Scientist: A glutamate, flanked by proline and leucine, marks the strand where our nanobody meets this bacterial single-stranded DNA-binding protein.

The target is: MSQYSINRVVLVGRLTQDPELRALPSGTSVCAMRIACNSRQRDADGTYSERPNYFDVSSFGAAGENVAEFMRKGSRVAIDGRLEWREWEAEQKKRQAVSIVADSVMFLDSPGERRAEEGGELAGVGAGGADDGLDF

The starting nanobody is: QVQLVESGGGLVQVGGSLRLSCVVSGSVSYFGSMGWYRQAPGKRREMVADISRSGNAYYAGSVKGRFTISRDNAKKTSYLQMNNVKPEDTGVYYCRLLSRGRYWGQGTQVTVSS

With each chain numbered sequentially, that glutamate is the target's E20. What surrounds it?

Colleague: The strand continues through L21, R22 and A23, and a nearby helix carries E65 and E69. The nanobody's CDR2 meets E20, while CDR1 and CDR3 reach the helix. All structures and binding effects here come from a predictive model, not from experiments.

Scientist: In CDR1, the nanobody's S29 hydrogen-bonds to target E69 and rests against it. What does S29I do?

Colleague: It ranks worse, and the model cannot place the nanobody reliably. A branched, hydrophobic side chain may fit poorly beside that carboxylate.

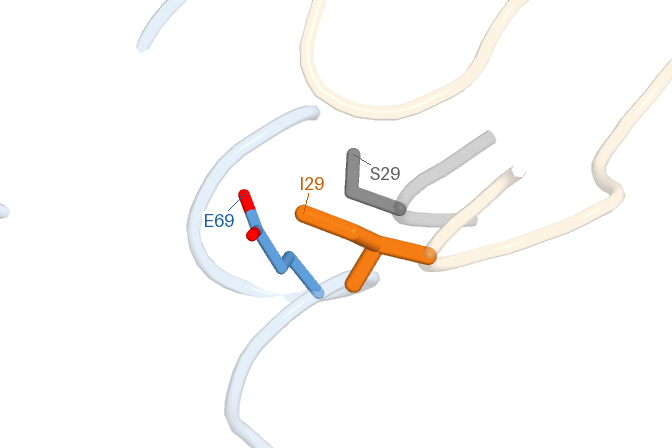
S29I near target E69, with the old side chain gray, the new one orange and target residues blue. Dashes in these pictures mark polar contacts in a single prediction; some don't hold up in repeat predictions, and the text doesn't count them.

Scientist: R102 in CDR3 hydrogen-bonds to the target's G27 backbone and the target's own S29. How about R102Q?

Colleague: It is predicted to be harmless, though no improvement, so the parent sequence stays. Glutamine keeps only the G27 bond, suggesting that the other matters little.

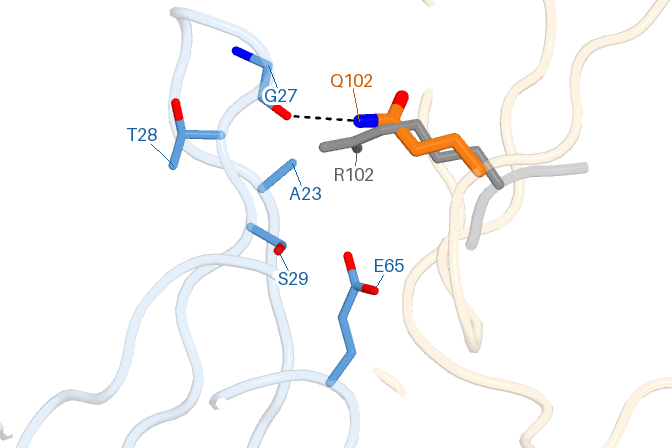
R102Q with target A23, G27, T28, S29 and E65.

Scientist: R53 in CDR2 has no stable partner on the target. What happens with R53S?

Colleague: Predicted affinity increases greatly, and this becomes the parent sequence. S53 hydrogen-bonds to the backbone of target L21, including a bond between the two main chains. A small residue probably lets the loop approach the strand closely enough to pair with it.

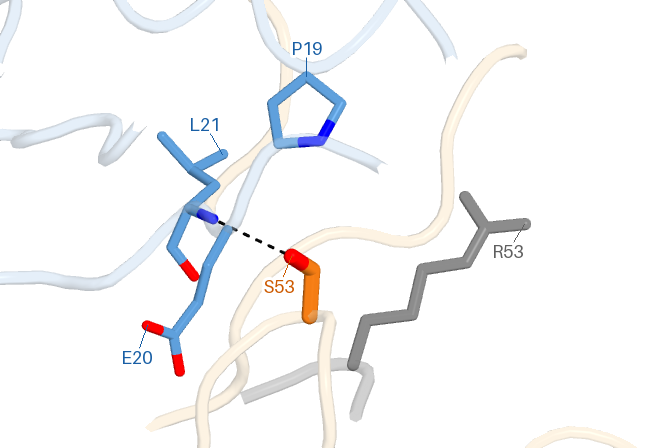
R53S beside target P19, E20 and L21.

Scientist: D50, also in CDR2, now lies against target A23 and hydrogen-bonds to its backbone. And D50S?

Colleague: That candidate is expected to be a weaker binder. Serine only grazes A23, and is probably too short to reach the backbone as the carboxylate does.

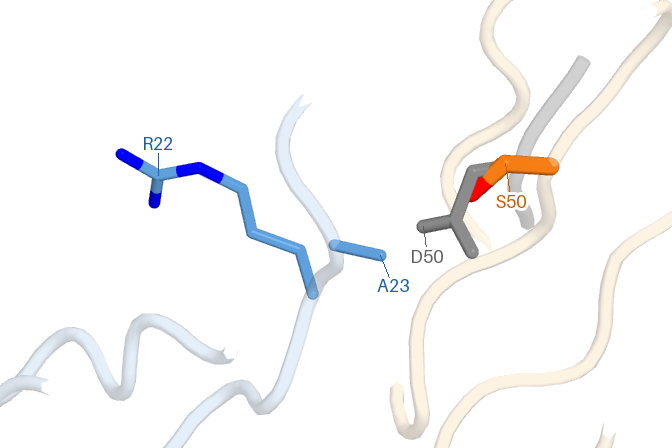
D50S with target R22 and A23.

Scientist: The nanobody's S52 touches target E20 and hydrogen-bonds to it. Does S52R suit that acid?

Colleague: It ranks far worse, with no trustworthy binding pose. Despite the complementary charge, arginine likely needs more room than this spot offers.

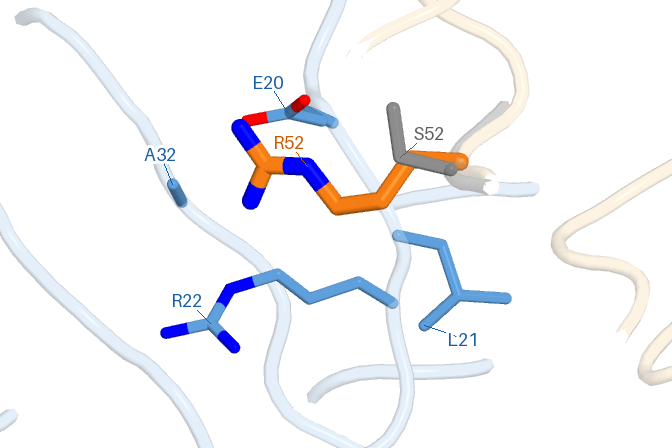
S52R laid onto the earlier pose, with target E20, L21, R22 and A32.

Scientist: G101 in CDR3 makes a backbone hydrogen bond to target E65. What about G101A?

Colleague: The substitution is predicted to be harmful. Alanine makes no lasting contact, and the nanobody's L98 loses target A23. The added methyl may disturb a loop shape that glycine permits.

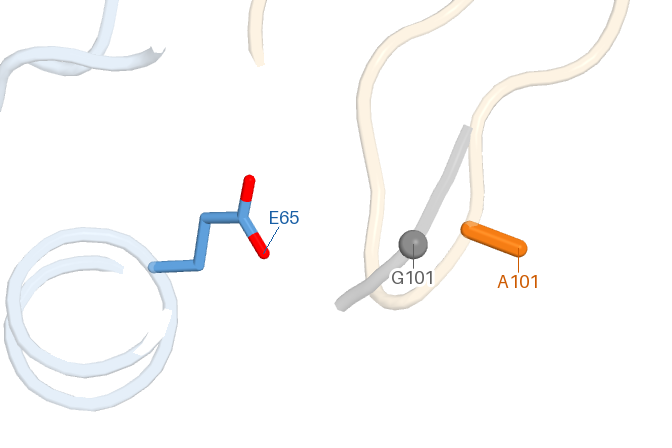
G101A near target E65.

Scientist: S54 in CDR2 leans on target E20. How does S54R fare?

Colleague: It is predicted to be helpful and joins the parent sequence. Arginine lies along target Q17, P19 and E20, hydrogen-bonding to Q17 and the D18 backbone. Its length and positive charge plausibly suit this acidic stretch.

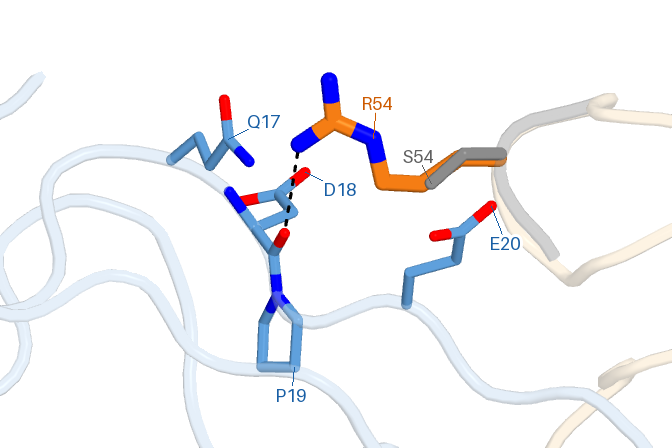
S54R with target Q17, D18, P19 and E20.

Scientist: With R54 spanning those residues, what does R54K change?

Colleague: The ranking hardly moves, and arginine stays. Lysine keeps the D18 backbone bond and touches D18 and E20, but misses Q17. A long, positive side chain seems to matter more than that one bond.

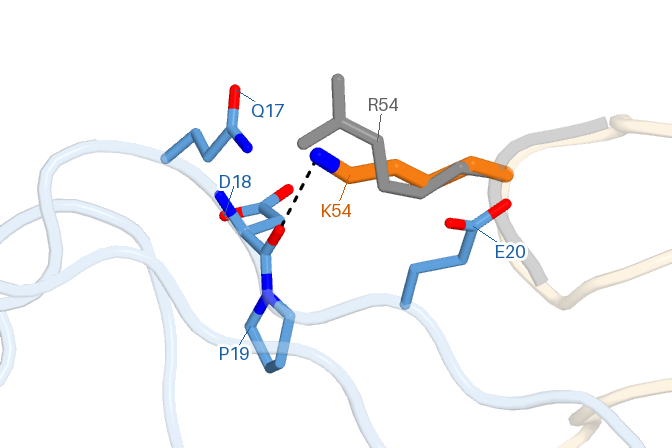
R54K with target Q17, D18, P19 and E20.

Scientist: Take D50L/R96Y/R102G. D50 holds target A23, R96 in CDR3 brushes A23 and G27, and R102 bonds to target G27 and S29, now with a salt bridge to E65.

Colleague: Predicted affinity decreases sharply, and no reliable pose emerges. Leucine cannot make D50's side-chain hydrogen bond, which may contribute, but the three effects cannot be separated.

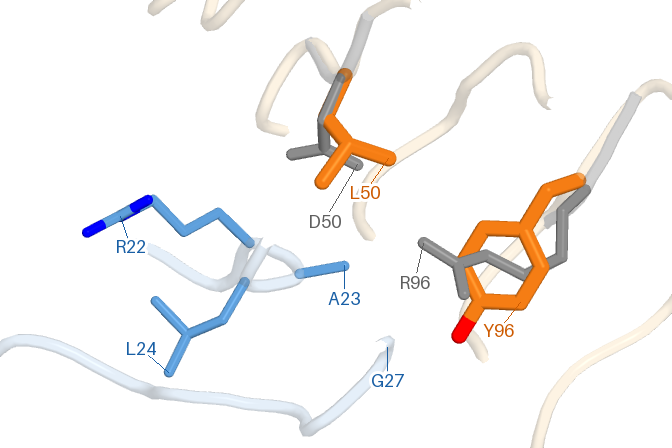
D50L and R96Y laid onto the earlier pose, with target R22, A23, L24 and G27.

Scientist: R100 in CDR3 hydrogen-bonds to target N66, contacts E69 and F70, and forms a salt bridge with E69. What of R100Y?

Colleague: This is expected to be a much weaker binder. Tyrosine merely skims E69. A rigid, neutral ring apparently cannot replace a flexible, positive side chain along this acidic helix.

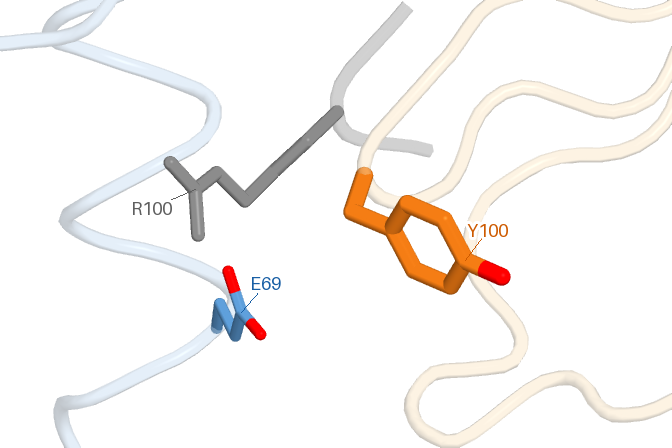
R100Y near target E69, with the old binder laid onto the new pose.

Scientist: Back to R102 and its links to target G27, S29 and E65. How does R102K compare?

Colleague: It ranks about level, leaving the parent sequence unchanged. Lysine retains just the G27 bond, so the salt bridge also looks dispensable.

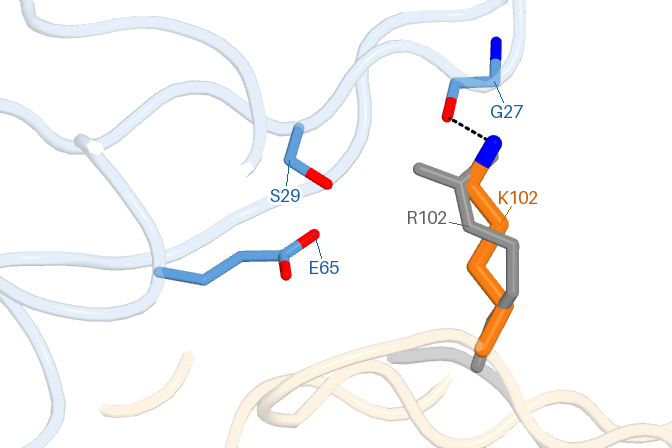
R102K with target G27, S29 and E65.

Scientist: Consider S29G/Y30K/S99N. In CDR1, S29 hydrogen-bonds to target E69 and Y30 lies against A68 and E69. S99 in CDR3 only just reaches target L21 and E65.

Colleague: The candidate ranks better, and all three enter the parent sequence. K30 touches target E69 and hydrogen-bonds to the backbones of E69 and M71, while G29 has no regular contact and N99 remains marginal. The nanobody's S53 gains a bond to the target's P19 backbone, though R100's salt bridge and G101's hydrogen bond disappear. Lysine may suit the exposed carbonyls at the helix end, but no single substitution can take the credit.

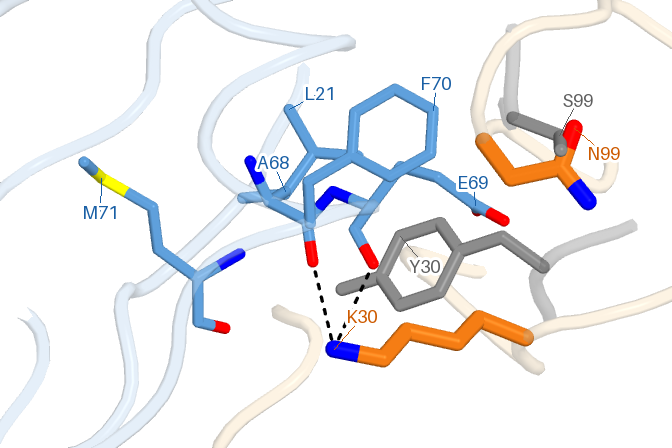
Y30K and S99N with target L21, A68, E69, F70 and M71.

Scientist: S53 now bonds to the backbones of target P19 and L21 and nestles against L21. What does S53V do?

Colleague: Predicted affinity falls steeply. Valine has no consistent contact, and the nanobody's S33 loses target R22. Its branch probably crowds the strand, and it has no hydroxyl to offer.

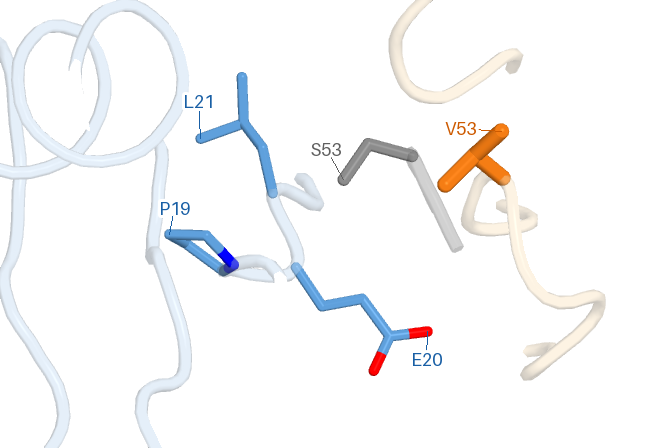
S53V beside target P19, E20 and L21.

Scientist: What about D50W/R54Q/R96W? D50 contacts target R22 and bonds to A23, R54 covers Q17, P19 and E20, and R96 scarcely reaches A23.

Colleague: Together they are predicted to be very harmful, leaving the pose uncertain. Two tryptophans may overfill the space near A23, although the charge lost at position 54 could contribute too.

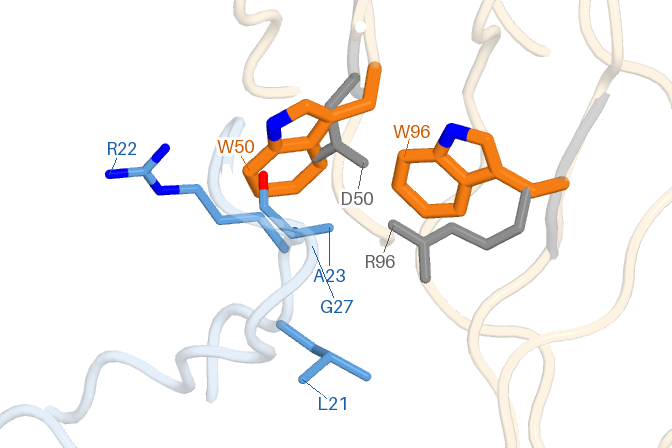
D50W and R96W laid onto the earlier pose, with target L21, R22, A23 and G27.

Scientist: R102E reverses the charge of a residue that still links to target G27, S29 and E65. What follows?

Colleague: It is predicted to be harmless, with no gain to carry forward. Glutamate holds no steady contact, but the nanobody's R96 picks up the G27 backbone and G101 regains E65. Those bonds may compensate.

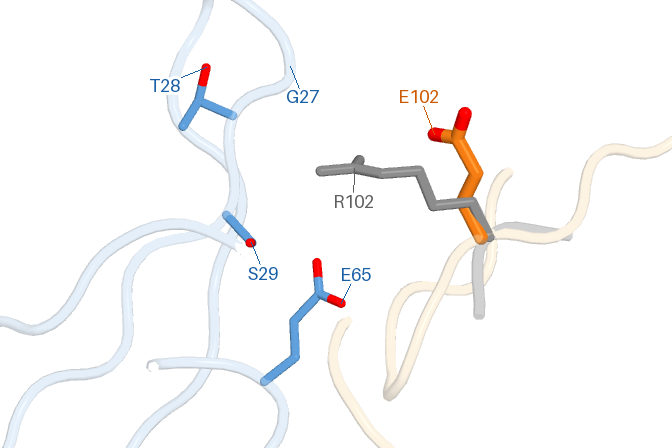
R102E with target G27, T28, S29 and E65.

Scientist: And S53Y, replacing the serine bonded to target P19 and L21?

Colleague: It ranks much worse. Tyrosine finds no stable partner, and the nanobody's S33 again loses R22. With arginine and valine also faring poorly, size looks like the constraint, and a hydroxyl on a large ring is no substitute.

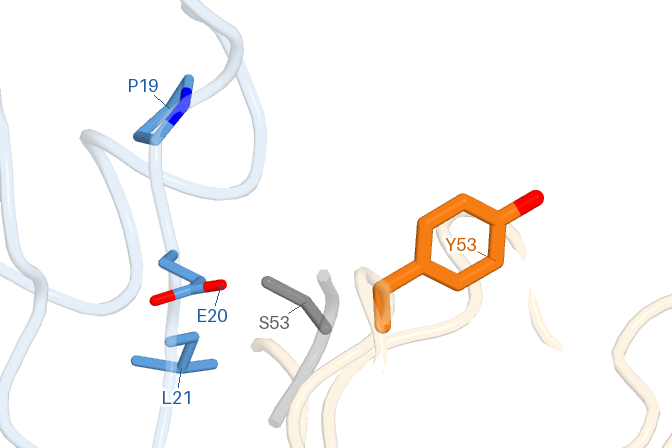
S53Y beside target P19, E20 and L21.

Scientist: S33 in CDR1 sits against target R22. How does S33D do?

Colleague: A far weaker binder is expected, and the model settles on no dependable pose. The lost contacts do not reveal why, though a second carboxylate near the nanobody's D50 might be hard to accommodate.

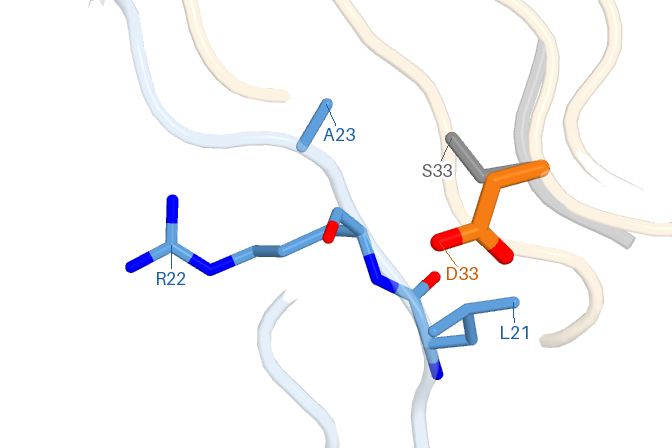
S33D laid onto the earlier pose, with target L21, R22 and A23.

Scientist: Which design comes out best overall?

Colleague: The one carrying S29G/Y30K/R53S/S54R/S99N. It ranks far better than the start, and its interface is predicted with confidence.

Its sequence is: QVQLVESGGGLVQVGGSLRLSCVVSGSVGKFGSMGWYRQAPGKRREMVADISSRGNAYYAGSVKGRFTISRDNAKKTSYLQMNNVKPEDTGVYYCRLLNRGRYWGQGTQVTVSS

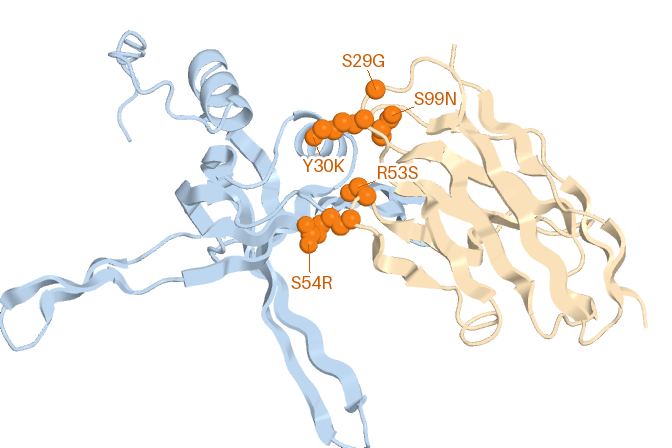
The whole final complex, with the target pale blue, the nanobody pale orange and side chains that differ from the start as orange spheres.

Scientist: So what does this target want from a binder?

Colleague: The predictions favor a close fit along the target's P19 to A23. On the nanobody, that means small serines at 53 for the L21 backbone, 52 for E20 and 33 beside R22, with aspartate at 50 for the A23 backbone. N56 and Y58 add bonds to E20, and M47 and L98 supply hydrophobic contact, though these four are untested.

Long, positive side chains are favored at the acidic flanks: arginine or lysine at 54, arginine at 100, and possibly lysine at 30. Glycine is preferred to alanine at 101, whereas 102 tolerates positive, neutral or negative residues. The predictions argue against bulk at 52 and 53, isoleucine at 29, tyrosine at 100, and choosing a charge simply because its opposite is nearby.